# Shaping a Minibinder for a MoaD/ThiS Family Protein

The binder covers a surface of strands and loops on a MoaD/ThiS family protein from a Gemmatimonadales bacterium. This surface combines a hydrophobic patch, several arginines, and glycine-containing loops with accessible backbone.

Target sequence: MSQTIRVFVNAGAVDLPSGADVGAAVRAFDPALERQVASGTAFVTDGRGIEIDTESPLAGGAILRVIVRARRSEGADADA

Starting minibinder, 92 residues: SSEELIEQSDEQVENAIDNFAEVIEYDLLKGEYKLVEEYLRPLLNYVKETRISRRNKRKLKRFLRRFRRTYASKLTRRIRRYVRRILRELSQ

Predicted starting complex, target first:
Amino acid sequence: MSQTIRVFVNAGAVDLPSGADVGAAVRAFDPALERQVASGTAFVTDGRGIEIDTESPLAGGAILRVIVRARRSEGADADA
Amino acid sequence: SSEELIEQSDEQVENAIDNFAEVIEYDLLKGEYKLVEEYLRPLLNYVKETRISRRNKRKLKRFLRRFRRTYASKLTRRIRRYVRRILRELSQ
Repeated sequence: MSQTIRVFVNAGAVDLPSGADVGAAVRAFDPALERQVASGTAFVTDGRGIEIDTESPLAGGAILRVIVRARRSEGADADA
Repeated sequence: SSEELIEQSDEQVENAIDNFAEVIEYDLLKGEYKLVEEYLRPLLNYVKETRISRRNKRKLKRFLRRFRRTYASKLTRRIRRYVRRILRELSQ
């Protein structure tokens, strides 16, 4: 029997089977955002901003933030 | 029984409450007031949509009252409104 956990990605609730990882949560929230994480143009943190691997397991009630790198704020021509 | 809504265990709800409290306070202390608003909205929805034990209701109410009191001068009107709405939901 599978249990469902609820987690929050960028303040959006997603329901996942127990045992799901961070990557699954991001994909369930927004597949395009998951592709940005996979390509390195975005990364995932916990609620305090500490980066988390996408393979990390989730507990119910987890809060995840997906942060897209801000090219304008950093000078977009760095290391082309 | 309860097949219409996905029920969360008391432990899952407690974990969610703890995590919301942490992120909301963390964002406020970092001056990220827009993010505080953006996390209060889903917290309100969670409280409306989730069965929450009396113990967990007390825990969340205690946090929200302390949060409102401690940071009164920093809270925007929208943040204060969300906090009030959540407290109202928890008291029903």

The target's Phe8 and Ile63 form the patch, which meets the binder's first two helices. Target Arg6, Arg48 and Arg65 form salt bridges with binder Glu49, Glu22 and Asp27, respectively. All structures and binding outcomes here are computed, and only experiments could confirm them.

Each candidate applies its swaps to the running best, initially the starting binder, and only improvements are carried forward.

## Candidate 1: Q12E

Binder Gln12, in helix 1, grazes target Thr4, Ile5, Gly60 and Gly61. With Q12E, predicted affinity stays about put. The glutamate rests against target Gly60, so a negative side chain of similar size seems tolerated, but the swap is not kept.

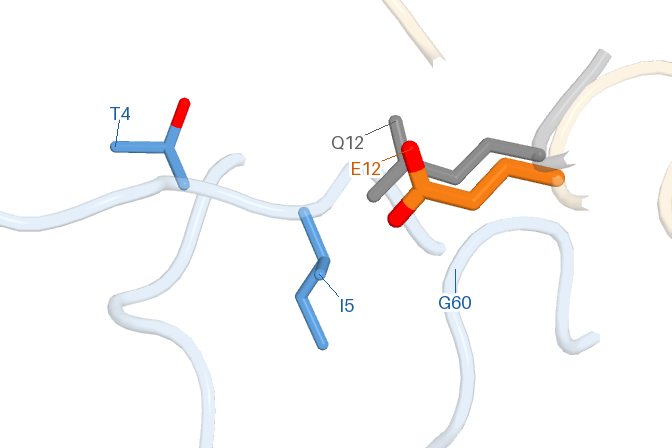
Q12E, with the old side chain in gray, the new one in orange, and target Thr4, Ile5 and Gly60 in blue. The close-ups each come from a single predicted structure, whose polar contacts are dashed; the discussion ignores those that don't recur across predictions.

## Candidate 2: N19V

Binder Asn19, in helix 1, hydrogen-bonds to the backbone of target Gly61 and lies against Ile63. Given N19V, modelled binding drops sharply. No reliable bound arrangement emerges, plausibly because valine's side chain cannot supply that hydrogen bond.

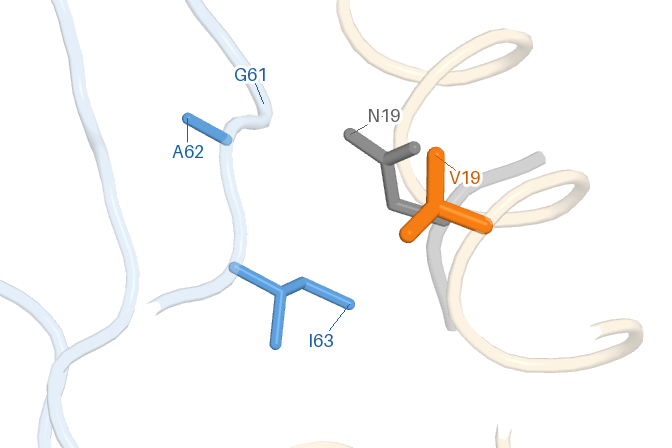
N19V beside target Gly61, Ala62 and Ile63.

## Candidate 3: E38K

Binder Glu38, in helix 2, only brushes target Ala11. Once E38K is in the sequence, affinity is expected to be higher. Lysine settles against that alanine, and its positive charge may also matter. E38K joins the running best.

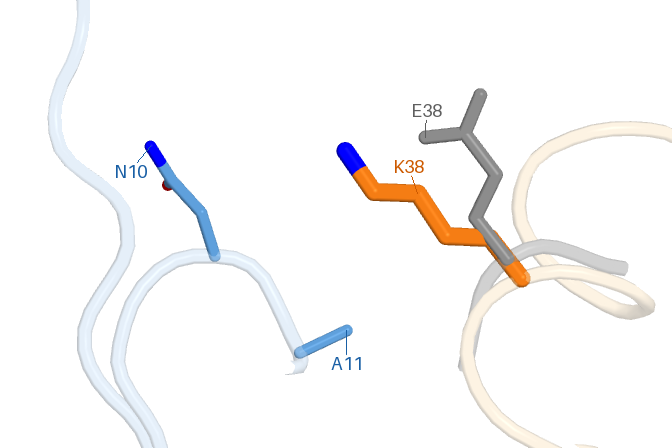
E38K beside target Asn10 and Ala11.

## Candidate 4: I6N and F20V

Binder Ile6, in a loop, skims target Arg6 and Asp15, while binder Phe20, in helix 1, covers target Phe8 and Ile63. I6N with F20V yields a much looser predicted binder than the running best. Its placement is uncertain. Reduced cover of the hydrophobic patch is a likely cause, though neither swap is isolated.

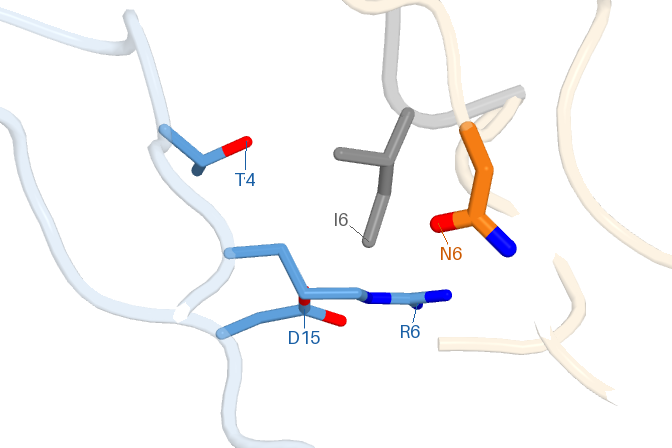
I6N near target Thr4, Arg6 and Asp15.

## Candidate 5: N15E and Y26I

In the binder's first helix, Asn15 hydrogen-bonds to the backbone of target Gly60, and Tyr26 leans on target Arg48. With N15E and Y26I, affinity is predicted to decrease. The isoleucine still meets Arg48, but the glutamate only grazes target Gly60 and Gly61. The lost hydrogen bond, the lost ring, or both could be responsible.

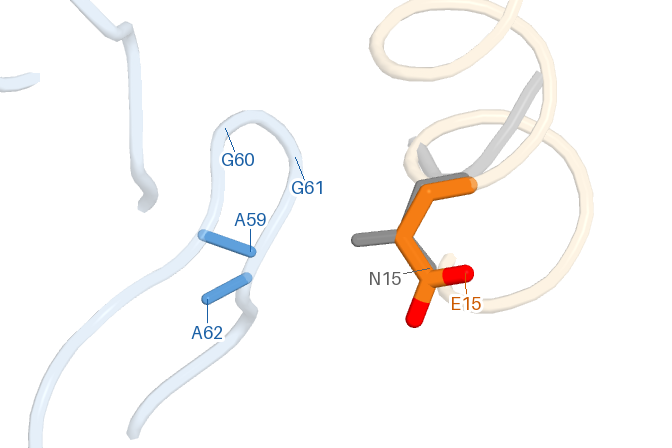
N15E along the target loop from Ala59 to Ala62.

## Candidate 6: F20Y

Binder Phe20 sits against target Phe8 and Ile63. Given F20Y, computed binding drops. Tyrosine keeps both contacts, which suggests that its added hydroxyl is poorly accommodated. Burying a polar group costs energy unless it finds a partner to replace water.

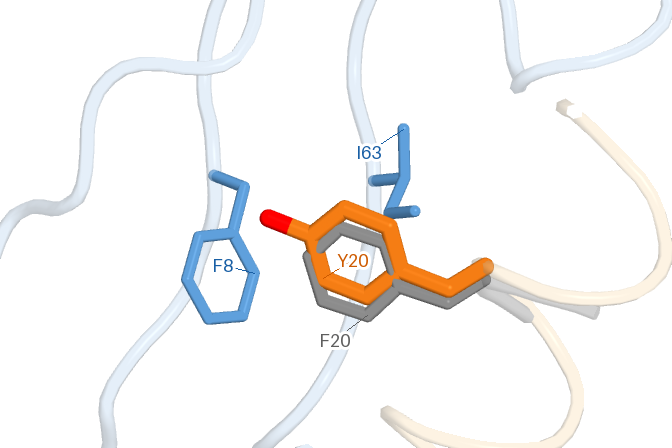
F20Y against target Phe8 and Ile63.

## Candidate 7: Q12I

In the running best, Gln12 rests on target Gly60. Once Q12I is in place, predicted affinity is lower. Isoleucine touches the same glycine, so the contacts do not explain the loss. Since glutamate is tolerated, this position may prefer a flexible polar side chain to a branched hydrophobic one.

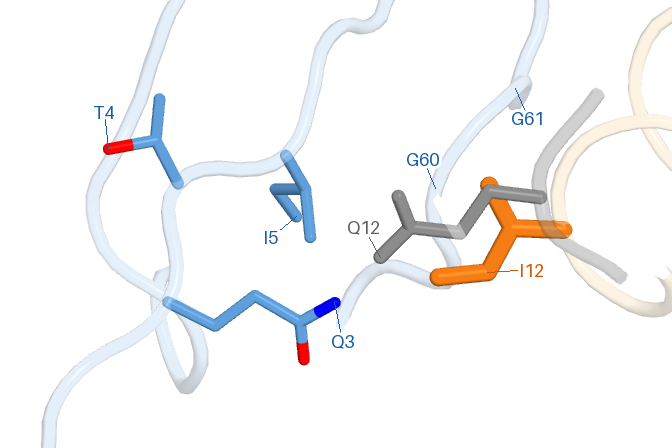
Q12I near target Thr4, Ile5, Gly60 and Gly61.

## Candidate 8: A16S and F20V

Binder Ala16, in helix 1, lies against target Gly61, and binder Phe20 covers the hydrophobic patch. The pair A16S and F20V produces a far looser modelled binder than the running best, with no dependable docking. Both candidates carrying F20V fare badly, casting suspicion on the missing ring, although serine's polarity may contribute.

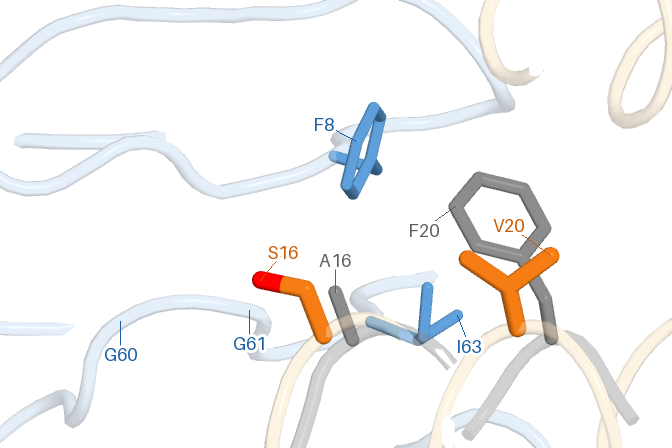
A16S and F20V with target Phe8, Gly60, Gly61 and Ile63.

## Candidate 9: A16E and V23H

Binder Ala16 meets target Gly61, while Val23, further along the same helix, contacts target Gly47 and Ile63. With A16E and V23H, expected affinity decreases greatly. The binder cannot be placed with confidence. Both swaps put larger, polar groups where the helix approaches the target, so crowding is a reasonable guess.

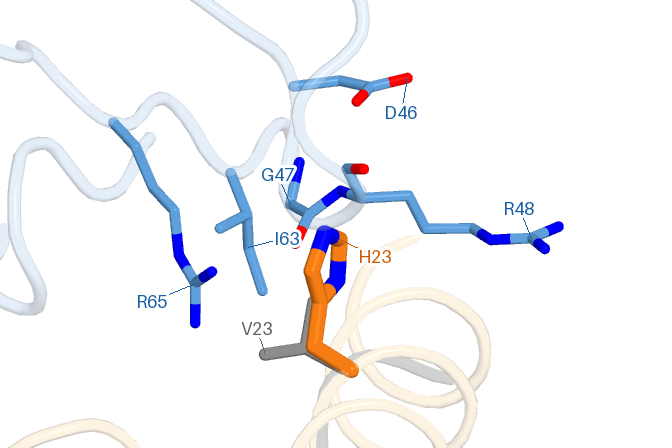
V23H, laid onto the earlier design's pose, near target Gly47, Arg48, Ile63 and Arg65.

## Candidate 10: F20Y and E49Q

Binder Phe20 contacts the hydrophobic patch, and binder Glu49, in helix 2, pairs with target Arg6. Given F20Y and E49Q, predicted binding drops steeply. No convincing complex forms. The loss exceeds that of F20Y alone, suggesting that the salt bridge, which neutral glutamine cannot make, matters at least when Tyr20 is present in the binder.

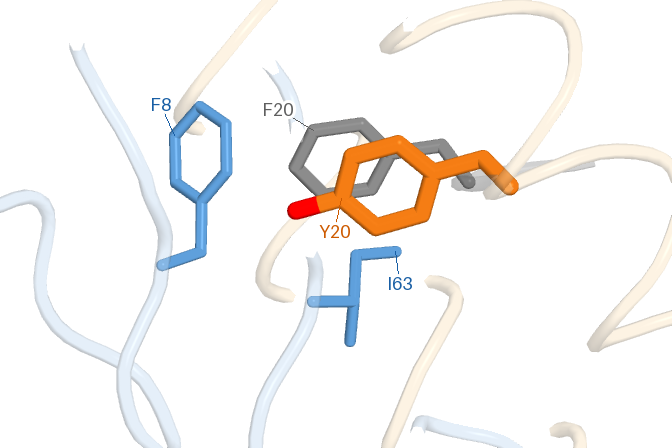
F20Y beside target Phe8 and Ile63.

## Candidate 11: L35W

Binder Leu35, in helix 2, just reaches target Arg65. Once L35W is in the sequence, computed affinity is lower. Tryptophan lies against the arginine, but binder Val23 loses contact with target Ile63. The bulky ring may shift the binder, gaining a contact at the hydrophobic patch's expense.

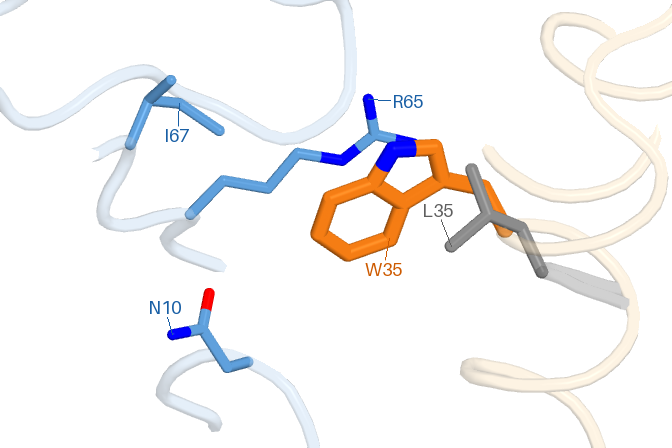
L35W near target Asn10, Arg65 and Ile67.

## Candidate 12: V23Q

Binder Val23 nestles against target Gly47 and Ile63. V23Q makes a much looser predicted binder than the running best. Its bound position is unresolved, but this single swap shows that the site is sensitive, probably to glutamine's length, polarity or both.

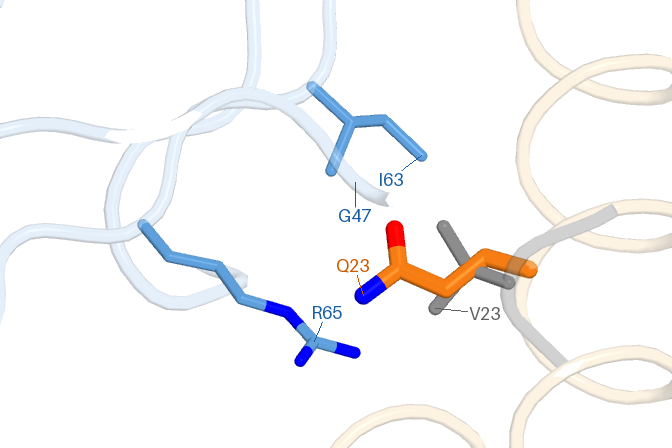
V23Q with target Gly47, Ile63 and Arg65.

## Candidate 13: N19Y and Y39W

Binder Asn19 bonds to the backbone of target Gly61. Binder Tyr39, in helix 2, contacts target Ala11, Ile63 and Arg65, hydrogen-bonding to the last. With N19Y and Y39W, affinity is expected to decrease. The new tyrosine spreads over target Gly61, Ala62 and Ile63, and the tryptophan meets target Asn10, Ala11 and Ile63. Both hydrogen bonds disappear, and the larger rings apparently fail to compensate.

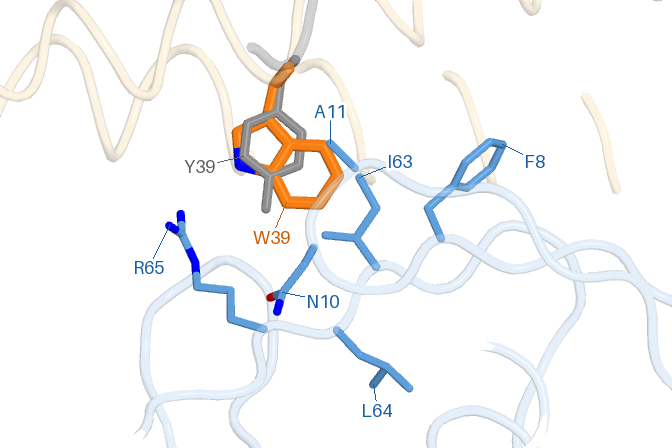
Y39W among target Asn10, Ala11, Ile63 and Arg65.

## Candidate 14: F20N and Y46M

Binder Phe20 covers target Phe8 and Ile63, while binder Tyr46, in helix 2, touches target Arg6 and Phe8. Given F20N and Y46M, modelled binding plunges. No trustworthy arrangement remains, perhaps because target Phe8 loses both aromatic partners at once.

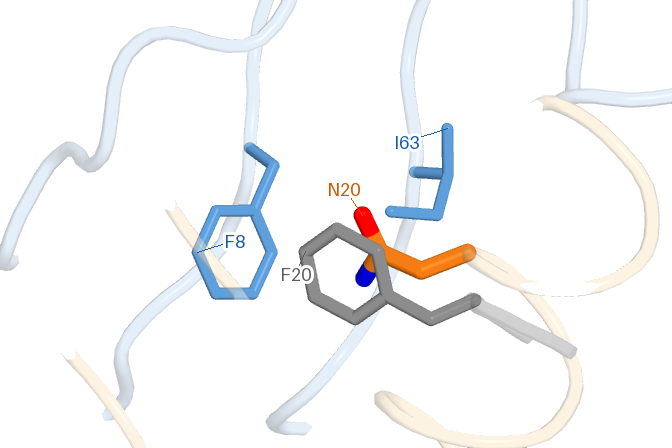
F20N facing target Phe8 and Ile63.

## Candidate 15: D10E and P42A

Binder Asp10, in helix 1, has no lasting target contact, and binder Pro42, in helix 2, rests on target Ala11. Once D10E and P42A are in place, predicted affinity is much higher. The glutamate likewise lacks a steady contact, the alanine still meets Ala11, and binder Lys38 gains a hydrogen bond to the backbone of target Asn10.

Removing proline may let helix 2 sit more regularly, and glutamate also favors helices more than aspartate does. Neither swap can take sole credit, and both join the running best.

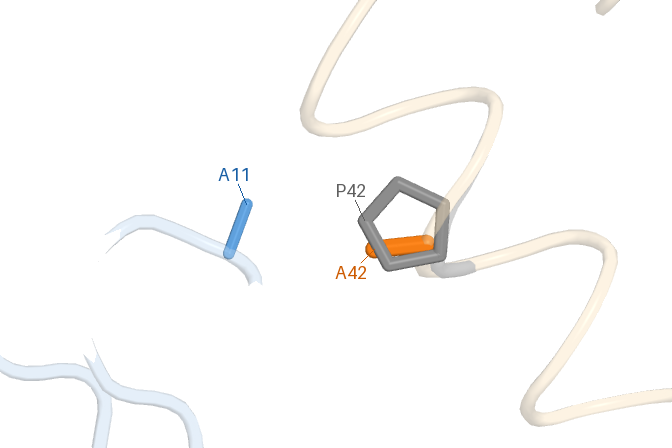
P42A beside target Ala11.

## Candidate 16: I6V and Q8R

In the binder's opening loop, Ile6 brushes target Thr4 and Arg6, and Gln8 grazes that same arginine. I6V with Q8R gives a binder predicted to be about as tight as the running best. The valine makes no steady contact. The new arginine lies against target Arg6 and forms a salt bridge with target Asp15, while binder Gln12 gains a hydrogen bond to the Arg6 backbone. Repulsion between the arginines may cancel these gains, and neither swap is kept.

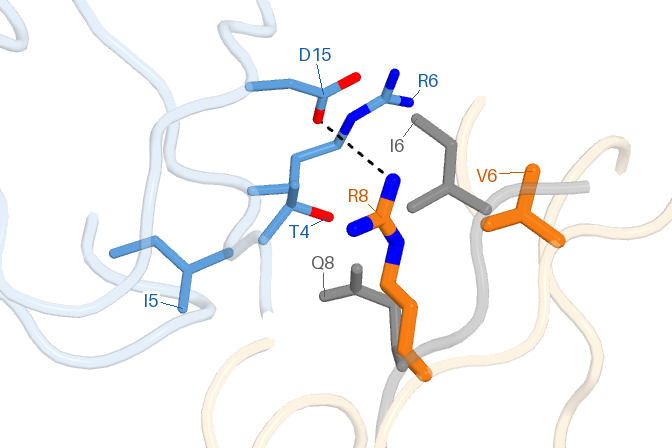
Q8R and I6V near target Thr4, Ile5, Arg6 and Asp15.

## Candidate 17: N19Y and K38T

Binder Asn19 and Lys38 hydrogen-bond to the target backbone at Gly61 and Asn10, respectively. With N19Y and K38T, computed affinity decreases sharply. Tyrosine again covers target Gly61, Ala62 and Ile63, while threonine scarcely reaches target Ala11. Losing a backbone anchor from each helix probably explains the size of the fall.

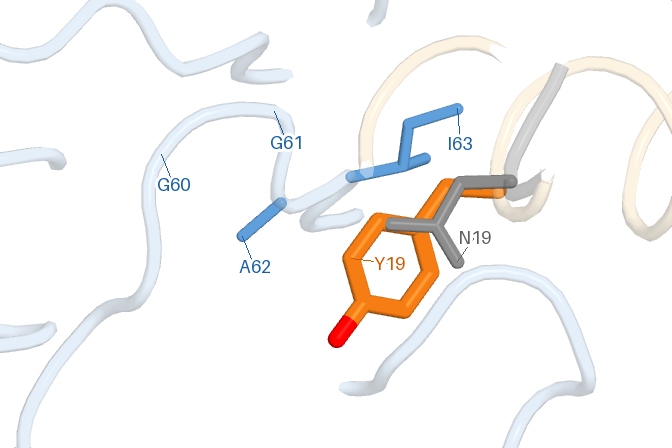
N19Y along target Gly60, Gly61, Ala62 and Ile63.

## Candidate 18: Q8F and V23A

Binder Gln8 skims target Arg6, and binder Val23 contacts target Gly47 and Ile63. Given Q8F and V23A, predicted binding rises. The phenylalanine lies against Arg6, and the alanine keeps only the Ile63 contact. Binder Gln12 gains a hydrogen bond to the target's Arg6 backbone, while binder Tyr39 loses its bond to target Arg65.

An aromatic ring can engage arginine without charge repulsion, and alanine may fit where larger polar residues do not, but their contributions cannot be separated. Both swaps enter the running best.

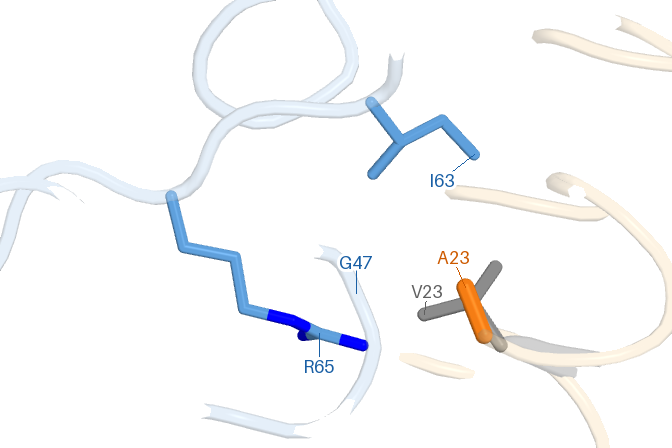
V23A beside target Gly47, Ile63 and Arg65.

## Candidate 19: F8E and Y26E

Binder Phe8 rests on target Arg6, while binder Tyr26 lies along target Arg48 and hydrogen-bonds to its backbone. Once F8E and Y26E are in the sequence, expected affinity is far lower. Each glutamate only grazes its arginine, and binder Gln12 loses its contact with target Ile5 and its bond to Arg6. Opposite charge apparently cannot replace what the two rings together provide.

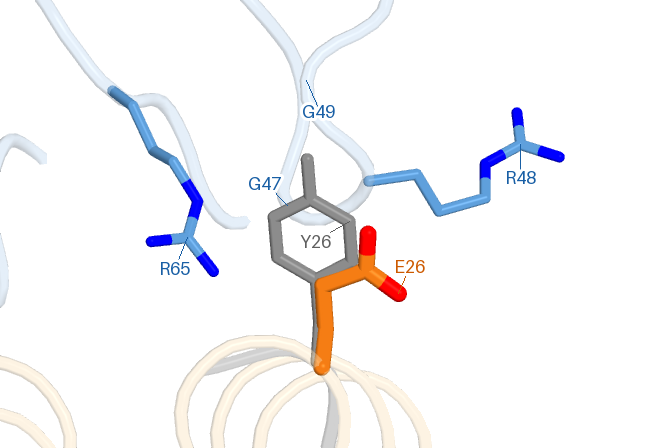
Y26E near target Gly47, Arg48, Gly49 and Arg65.

## What this target wants from a binder

The overall best is candidate 18, which carries Q8F, D10E, V23A, E38K and P42A. It is predicted to bind far better than the starting design, with a confidently modelled interface.

Final sequence: SSEELIEFSEEQVENAIDNFAEAIEYDLLKGEYKLVEKYLRALLNYVKETRISRRNKRKLKRFLRRFRRTYASKLTRRIRRYVRRILRELSQ

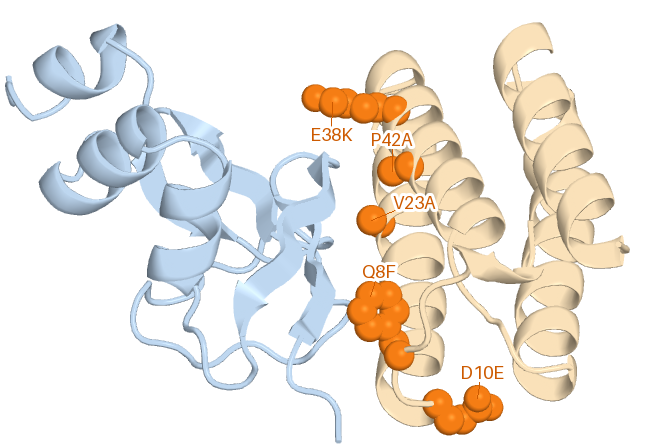
The final complex, with the target in pale blue, the binder in pale orange, and side chains that differ from the start as orange spheres.

The predictions favor nonpolar cover for target Phe8 and Ile63: phenylalanine at binder position 20 and a small side chain at 23, supported by binder Tyr39 and Tyr46. Around this patch, they favor polar side chains that bond to the target backbone, namely the binder's Gln12, Asn15, Asn19 and Lys38. The helix-friendly binder pair Glu10 and Ala42 accompanies the largest predicted gain.

The target's arginines appear to want both rings and acids, each in its place. Binder Phe8, Tyr26, Tyr39 and Tyr46 lie against them, while binder Glu22, Asp27 and Glu49 supply salt bridges.

The predictions argue against a hydroxyl at binder position 20, larger polar residues at 23, isoleucine at 12, tryptophan at 35, and giving up the hydrogen bond at 19. With the weaker evidence of paired swaps, they also discourage shrinking position 20 or replacing the rings at 8 and 26 with acids.